Shaping a nanobody against an IPExxxVDY family protein

A phenylalanine closes the chain of the target, an IPExxxVDY family protein from a Crocinitomicaceae bacterium, and offers its ring to a binder. The binder here is a nanobody of 117 residues. All structures and shifts in binding below come from computation, and none has been measured.

Target sequence: MKYHLEEEYEYDFELFGISTHEKDYRLCWAINNSLKISLERTSEDVELIFPHQKEKYGKFPVFKFEQNEGLDVYYLVGNKWENSQLIEEQKHVDFFLMIQSNHETKNKIILSKLKEIPFVLSAYEINVKELKSKENLIF

Starting nanobody: EVQLVESGGGLVQPGGSLRLSCVGSGRTLSSYSMGWYRQAPGQEPEFLARIFTFGRINYADSVKGRFTISRDLAKSTVYLQMDYLKPEDTAVYYCNAYYKLLSEEAWGQGTQVTVSS

Here is the predicted structure of the unmutated complex.
Amino acid sequence: MKYHLEEEYEYDFELFGISTHEKDYRLCWAINNSLKISLERTSEDVELIFPHQKEKYGKFPVFKFEQNEGLDVYYLVGNKWENSQLIEEQKHVDFFLMIQSNHETKNKIILSKLKEIPFVLSAYEINVKELKSKENLIF
Amino acid sequence: EVQLVESGGGLVQPGGSLRLSCVGSGRTLSSYSMGWYRQAPGQEPEFLARIFTFGRINYADSVKGRFTISRDLAKSTVYLQMDYLKPEDTAVYYCNAYYKLLSEEAWGQGTQVTVSS
């Protein structure tokens, strides 16, 4: 067998950009308290090589929480590693919150709660399908 | 550098179940996305399921609801649970590992599944 199957990735999740000067574990704690979830650091980071950035290496922390037998999945993922960004067209974002759910996600409520965290400088909803680097969010 | 060995294939009656295993060696599977594929005689290879490194899962429409991919990283093993098997599921089933960072890909040798009365 000599081929790697071409797979069509689904981008059926909500994406929020978060800017903060705080560290990943502090933001993780604040989001857990605000949204009443239990994000936990995964044992691995997302690791990538960026051909269009002179072959730069990047590795990005991931926090994960799932509930309802995996039907609701939350990821908090870092966007910045030294001189690399996971999603380079979103330079202002320090972290992404990703939410995949079978039911309606209440995005305005989520944004309001994120903005209430004292050290969150900005938070906004991002249209995943418009990102050029969106494939980097399939992990 | 990772080597994959499938097992668990065999003969089963329509409506039956089988669980395939894919054991990896050489490297831990934690950095690999793991997939299952099949090929029947005279047919093109078919994607079935993939589990990504952080737990996201993708299924082909043809097997949604009947097949379940899972993994046990401590045992370096990926599973494909196949329920409600049909004669059309008869094929050689292959395990695939893909490491995106280095563009490394490995395939197992395959295990035969035959669904017949």
């Amino acid at each position: 067998m000599k081929y790697h199957l071409e797979e069509e990735y689904e981008y059926d999740f909500e994406l929020f950009g978060i800017s903060t000067h705080e560290k990943d574990y502090r933001l993780c704690w604040a989001i857990n308290n605000s949204l009443k979830i239990s994000l936990e650091r995964t044992s691995e980071d997302v690791e990538l090589i960026f051909p269009h950035q002179k072959e730069k290496y990047g590795k990005f922390p991931v926090f994960k929480f799932e509930q309802n037998e995996g039907l609701d999945v939350y990821y908090l993922v870092g966007n910045k590693w030294e001189n690399s960004q996971l999603i380079e067209e979103q330079k202002h974002v320090d972290f992404f919150l990703m939410i995949q759910s079978n039911h309606e996600t209440k995005n305005k409520i989520i944004l309001s709660k994120l903005k209430e965290i004292p050290f969150v400088l900005s938070a906004y909803e991002i249209n995943v399908k418009e990102l050029k680097s969106k494939e980097n969010l399939i992990f | 550098e990772v080597q994959l060995v499938e097992s668990g294939g065999g003969l089963v009656q329509p409506g039956g179940s089988l669980r395939l295993s894919c054991v990896g060696s050489g490297r831990t599977l934690s950095s690999y996305s793991m997939g299952w594929y099949r090929q029947a005689p005279g047919q093109e290879p078919e994607f079935l399921a993939r589990i990504f490194t952080f737990g996201r899962i993708n299924y082909a429409d043809s097997v949604k609801g009947r097949f379940t991919i899972s993994r046990d990283l401590a045992k370096s093993t990926v599973y494909l649970q196949m329920d409600y098997l049909k004669p059309e599921d008869t094929a050689v089933y292959y395990c695939n590992a893909y490491y995106k960072l280095l563009s490394e890909e490995a395939w197992g040798q395959g295990t035969q599944v035959t669904v017949s009365s």

Numbering runs sequentially along each chain, not by an antibody scheme. Every change is made in the binder, whose three variable loops are CDR1 to CDR3. Each design is built on the current lead, initially the starting nanobody, and compared with it.

Binder S31, in CDR1, only grazes target E44. Does S31T compromise binding? Prediction: no, binding is intact. Threonine grazes E44 too, so its extra methyl group seems to find little to do. The lead stays as it is.

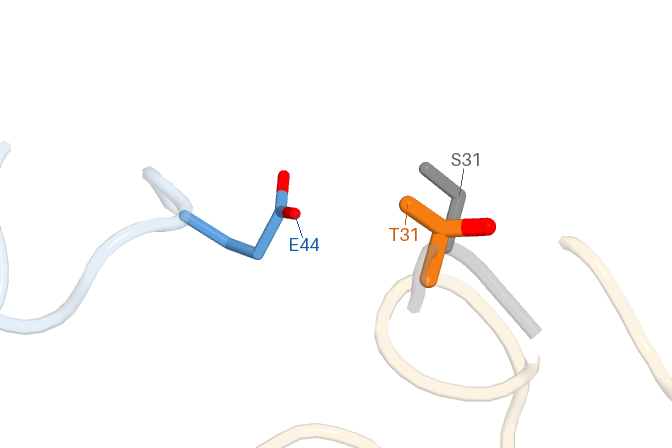
S31T beside target E44, with the old side chain gray, the new one orange and the target blue. Only one of the repeated predictions is pictured each time, with dashes for its possible hydrogen bonds; the description keeps to bonds found in a majority of the models.

Binder S30 in CDR1 brushes target E44, and E105 in CDR3 brushes target Y3. What is the expected outcome of S30Y with E105M? Prediction: probably unchanged binding. The tyrosine still only brushes E44, while the methionine rests against target L5, and other binder residues reach target E8 and E10. These added contacts bring no evident advantage, and neither change is kept.

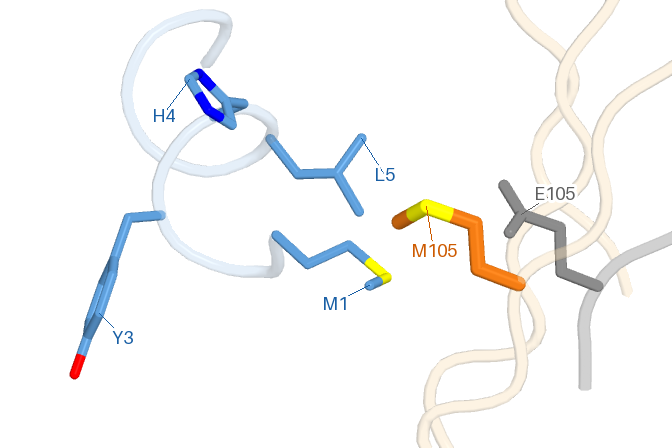
E105M with target M1, Y3, H4 and L5.

Binder F54, in CDR2, nestles among target T42, E44, D45, V46, V62 and F139, and its backbone hydrogen-bonds to target K64 and Y75. Binder Y98, in CDR3, has no lasting contact. Which way does affinity move with F54Y and Y98F? Prediction: downward. No reliable bound arrangement emerges, and both changes are dropped. The well-surrounded position 54 is the likelier culprit, but this pair cannot settle that.

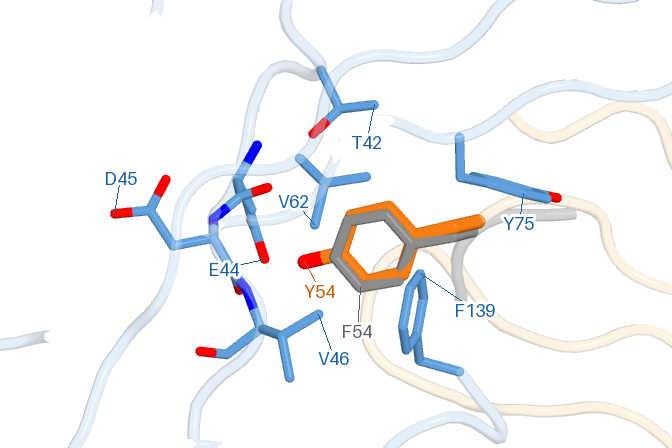
F54Y with target T42, E44, D45, V46, V62, Y75 and F139.

Binder N58, in CDR2, lightly touches target E8, while Y99, in CDR3, has no steady partner. Judge N58I with Y99R: does binding drop? Prediction: no, it climbs, and this design becomes the current lead. Isoleucine lies against target Y9 and E10, binder F47 also meets Y9, and F54 adds target Y75, although CDR3 lets go of target E47 and L48. The arginine finds no partner. Nonpolar contact with the Y9 ring is a plausible reason, though the two changes share the result.

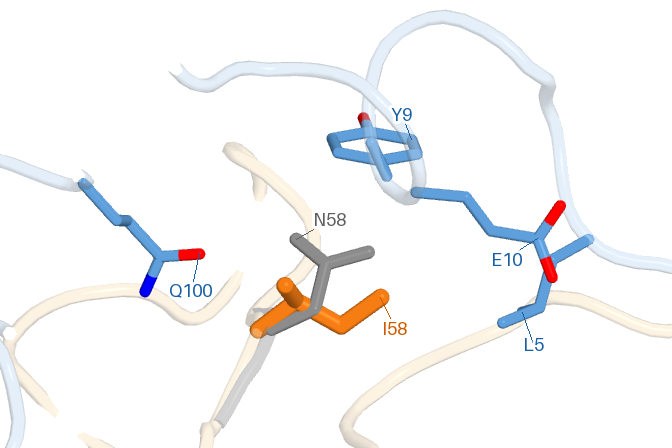
N58I with target L5, Y9, E10 and Q100, the old binder laid onto the new pose.

In the current lead, binder F54 fills its pocket and leans on target Y75. Rank F54Y alone against the lead: which binds more strongly? Prediction: the lead, by a wide margin. The variant cannot be placed on the target with confidence and is discarded. Tyrosine adds only a hydroxyl, which suggests that the pocket lacks room, or a hydrogen-bond partner, at the tip of the ring.

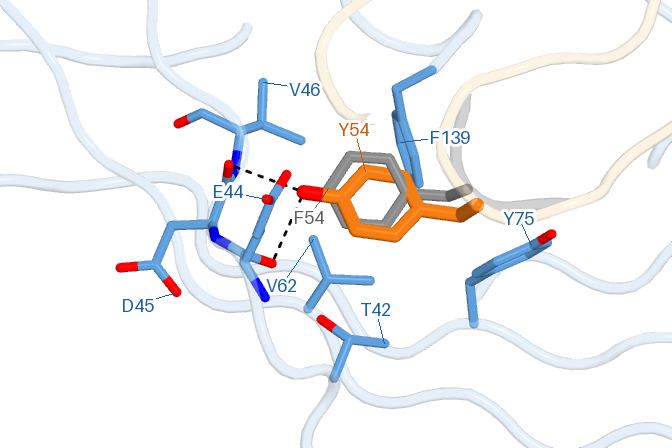
F54Y with target T42, E44, D45, V46, V62, Y75 and F139.

Near the pocket residue F54, binder R56 lies along target F13 and Y75 and hydrogen-bonds to target Q100 and the backbone of E10 and F139. With F54I and R56K, does the binder become less sticky? Prediction: yes, far less, so the lead stands. No dependable complex is found. Isoleucine lacks the flat ring, and lysine keeps the charge but lacks arginine's broad hydrogen-bonding head; either loss could be responsible.

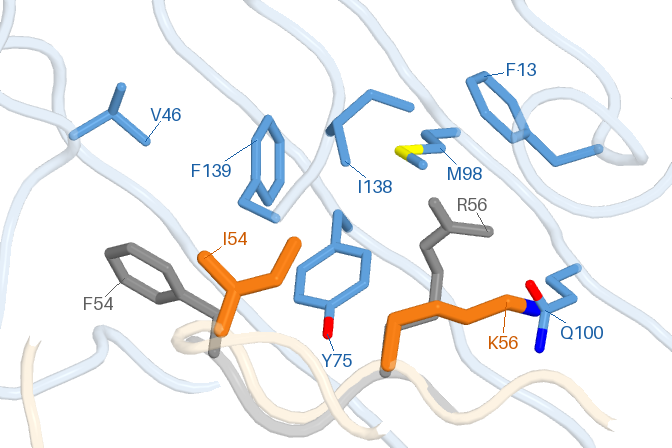
F54I and R56K laid onto the earlier pose, with target F13, V46, Y75, M98, Q100, I138 and F139.

Binder L101, in CDR3, rests on target I49. Does L101T compromise binding? Prediction: yes, severely, and leucine stays. The variant has no trustworthy placement. Threonine is shorter and more polar, so it probably cannot supply the hydrophobic contact that I49 invites.

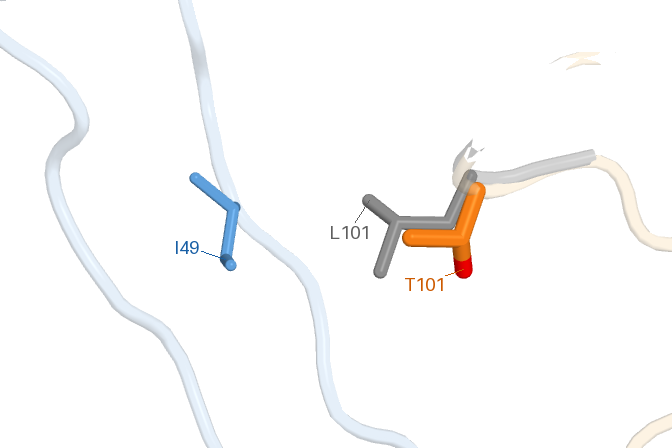
L101T laid onto the earlier pose, beside target I49.

Neither binder T28, in CDR1, nor S103, in CDR3, holds a contact with the target. What is the expected outcome of T28S with S103G? Prediction: probably improved binding, and both changes enter the current lead. The new residues make no contacts either. Elsewhere, binder L101 regains target L48, contacts around target M1 and Y3 are reshuffled, and binder R50 comes near the similarly charged target K2. Glycine may let CDR3 settle differently, but the contacts offer no clear explanation.

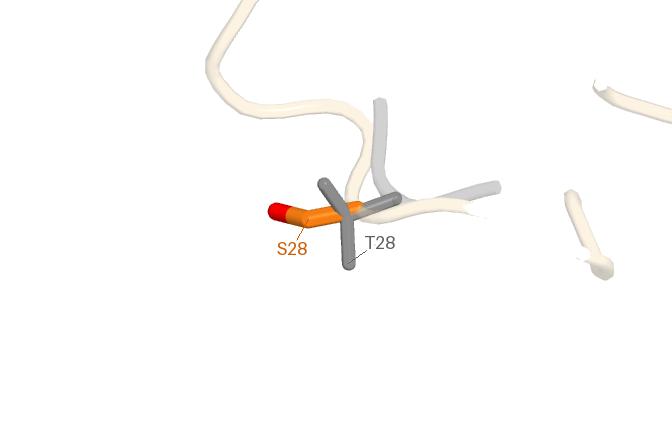
T28S, with no target residue close enough to draw.

Binder I58 lies against target Y9 and E10. Which way does affinity move with I58N, which restores the original residue? Prediction: sharply downward, so isoleucine stays. Asparagine keeps E10 and hydrogen-bonds to the backbone of target E8, but loses Y9. The binder shifts, and its framework residues Y37 and F47 leave target L5 for E8. Isoleucine thus appears to help hold this stretch of the target in place, and likely contributed to the gain from N58I with Y99R.

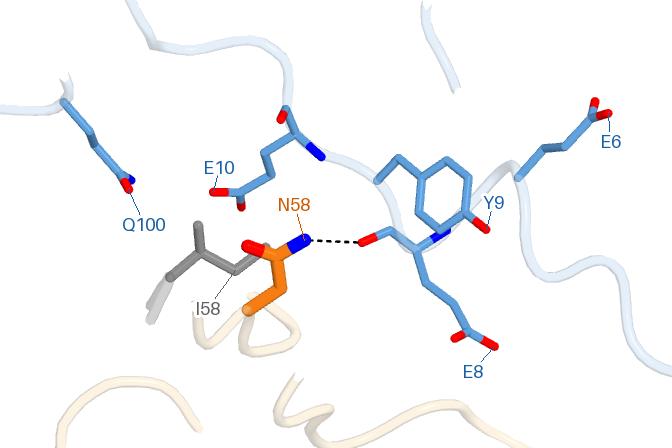
I58N with target E6, E8, Y9, E10 and Q100.

Binder L102, in CDR3, makes no steady contact. Judge L102T: does binding drop? Prediction: no, it climbs, giving a new current lead. Threonine also stays clear of the target. Binder R50 no longer sits near target K2, which may ease repulsion, but CDR3 also gives up contacts with target L48 and M1. Any benefit looks indirect, and its cause is uncertain.

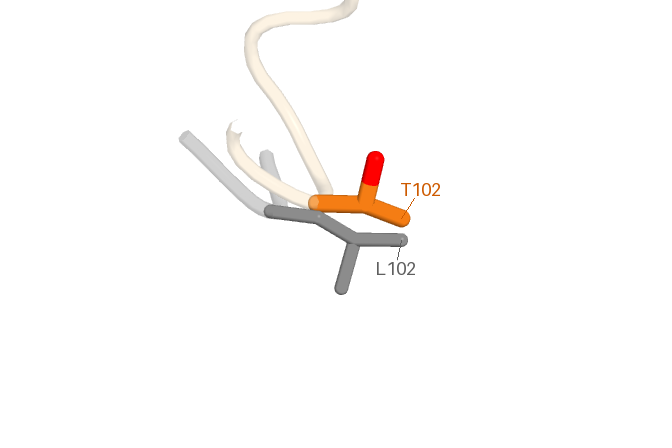
L102T, with no target residue close enough to draw.

Binder F54 occupies the pocket by target F139, and K100, in CDR3, hydrogen-bonds to the backbone of target E135. Rank F54W with K100R against the current lead: which binds more strongly? Prediction: the lead, by far, and it is retained. The variant yields no convincing complex. Tryptophan may be too bulky for a pocket that disfavors even tyrosine, although the arginine could also contribute.

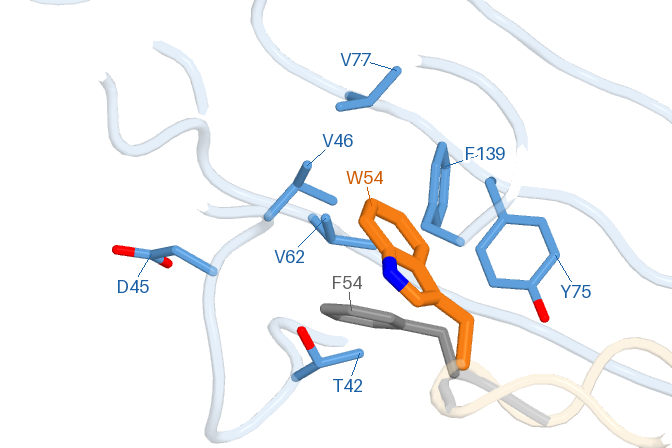
F54W laid onto the earlier pose, with target T42, D45, V46, V62, Y75, V77 and F139.

Binder F52, in CDR2, covers target I138 and F139. With F52I, does the binder become less sticky? Prediction: yes, much less, and phenylalanine stays. Isoleucine reaches both residues, but binder F47 loses target L5 and E6, and binder Y37 loses its hydrogen bond to E6. Hydrophobicity alone seems insufficient; the ring's shape may help seat the wider interface.

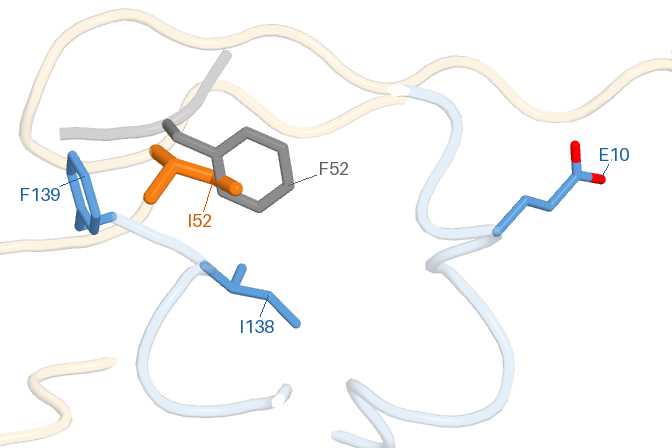
F52I with target E10, I138 and F139.

Besides F52 on the target's last residues, CDR2 carries I57, whose backbone hydrogen-bonds to target Q100. Does F52I with I57F compromise binding? Prediction: yes, heavily, and the pair is set aside. No bound arrangement is credible. A ring at 57 apparently fails to replace the one at 52, but since F52I is already costly, little can be said of I57F itself.

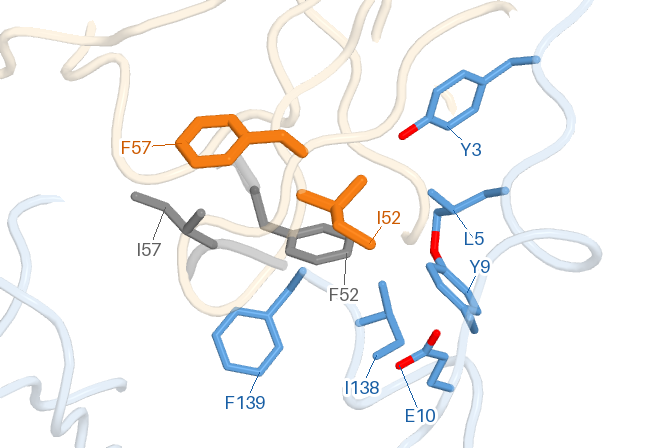
F52I and I57F with target Y3, L5, Y9, E10, I138 and F139.

Binder R99, in CDR3, has no regular partner on the target. What is the expected outcome of R99D? Prediction: probably unchanged binding, so the lead keeps arginine. Aspartate is equally unengaged. Tolerance of a charge reversal suggests that charge here matters little, and points further toward isoleucine as the useful half of N58I with Y99R.

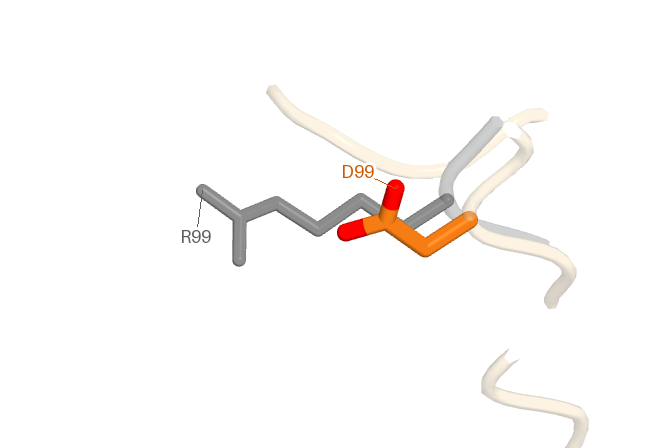
R99D, with no target residue close enough to draw.

Binder I58 still sits against target Y9 and E10. Which way does affinity move with I58F? Prediction: steeply downward, and the change is dropped. Phenylalanine touches the same residues, but binder F47 loses target E6 and Y9, and binder Y37 loses its hydrogen bond to E6. New CDR3 contacts with target L48 do not appear to compensate. The larger ring probably crowds the neighboring framework contacts.

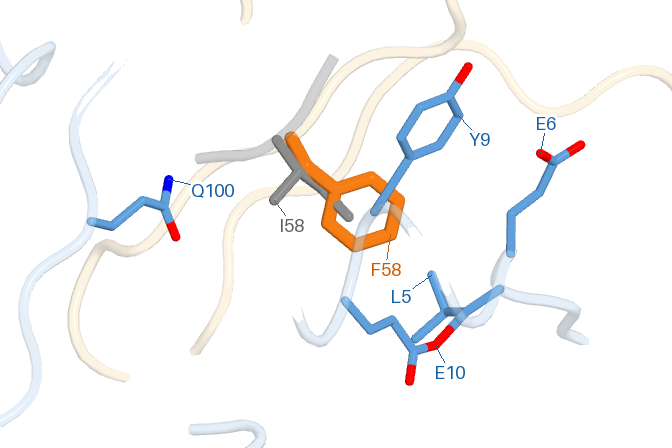
I58F with target L5, E6, Y9, E10 and Q100.

Binder I58 meets target Y9 and E10, while K100 reaches the backbone of target E135. Judge I58M with K100L: does binding drop? Prediction: yes, greatly, leaving the lead in place. The modelled placement is unreliable. Flexible methionine may fit less snugly than isoleucine, and leucine cannot make lysine's side-chain hydrogen bond, but their effects cannot be separated.

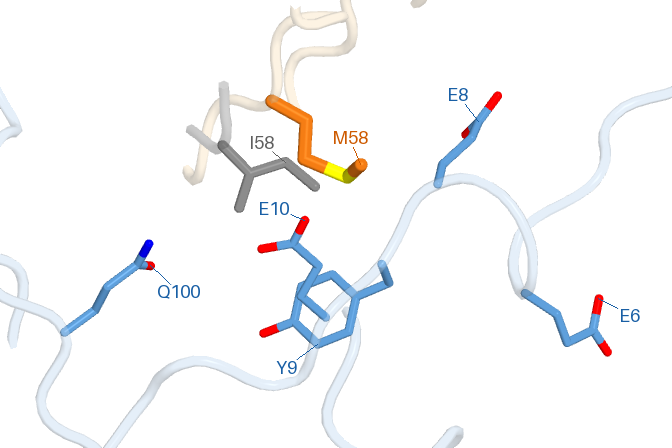
I58M with target E6, E8, Y9, E10 and Q100.

Binder F54 spans its pocket from target T42 to Y75 and F139. Rank F54T against the current lead: which binds more strongly? Prediction: the lead, by a long way, so phenylalanine stays. Threonine touches and hydrogen-bonds to target F139 but loses the rest of the pocket, and binder R56 loosens its hold on target Y75 and Q100. A small polar residue probably leaves the space unfilled.

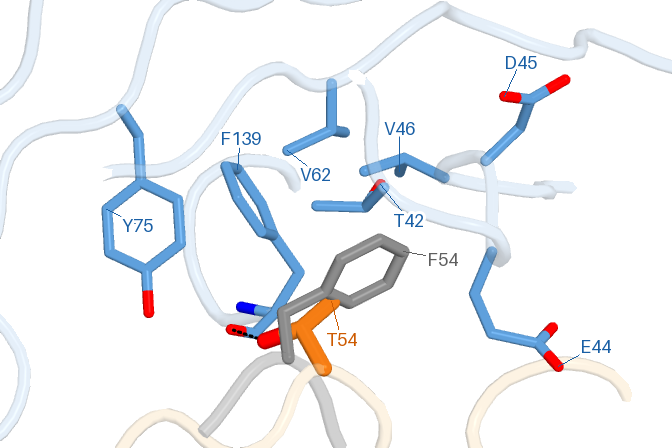
F54T with target T42, E44, D45, V46, V62, Y75 and F139.

The best design overall carries T28S, N58I, Y99R, L102T and S103G. It is predicted to bind far better than the starting nanobody, with a confidently modelled interface.

Final nanobody: EVQLVESGGGLVQPGGSLRLSCVGSGRSLSSYSMGWYRQAPGQEPEFLARIFTFGRIIYADSVKGRFTISRDLAKSTVYLQMDYLKPEDTAVYYCNAYRKLTGEEAWGQGTQVTVSS

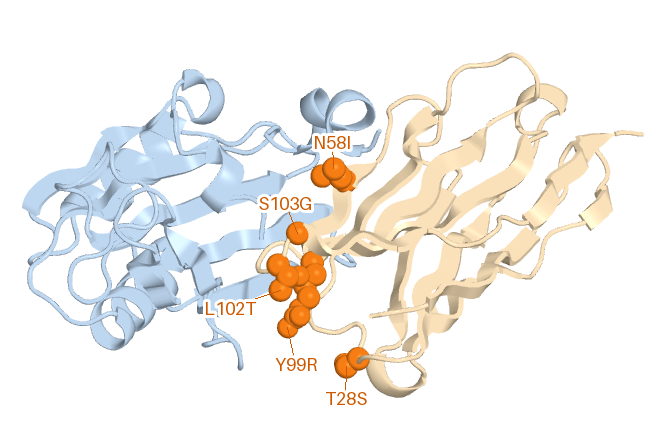
The whole final complex, with the target pale blue, the binder pale orange and side chains that differ from the start as orange spheres.

The predictions favor an interface centered on CDR2. They call for phenylalanine at binder 54, in the pocket lined by target V46, V62, Y75 and F139, and another at 52, over target I138 and F139. At 58 they prefer compact, branched isoleucine against target Y9 and E10, which seems to let binder Y37 and F47 engage target L5 and E6. In CDR3, they favor leucine at 101 against target I49.

The final model also has binder R56 hydrogen-bonding to target E10 and Q100, R50 forming a salt bridge with target E6, and K100 reaching target E135. These are sensible to keep, though none is tested alone. Binder positions 30, 31, 99 and 105 look tolerant of the changes tried, while threonine at 102 and the pairing of S28 with G103 are favored without steady contact. The predictions argue against adding a hydroxyl or departing from phenylalanine's size at 54, removing the ring at 52, placing asparagine or a bulky ring at 58, and making 101 short and polar.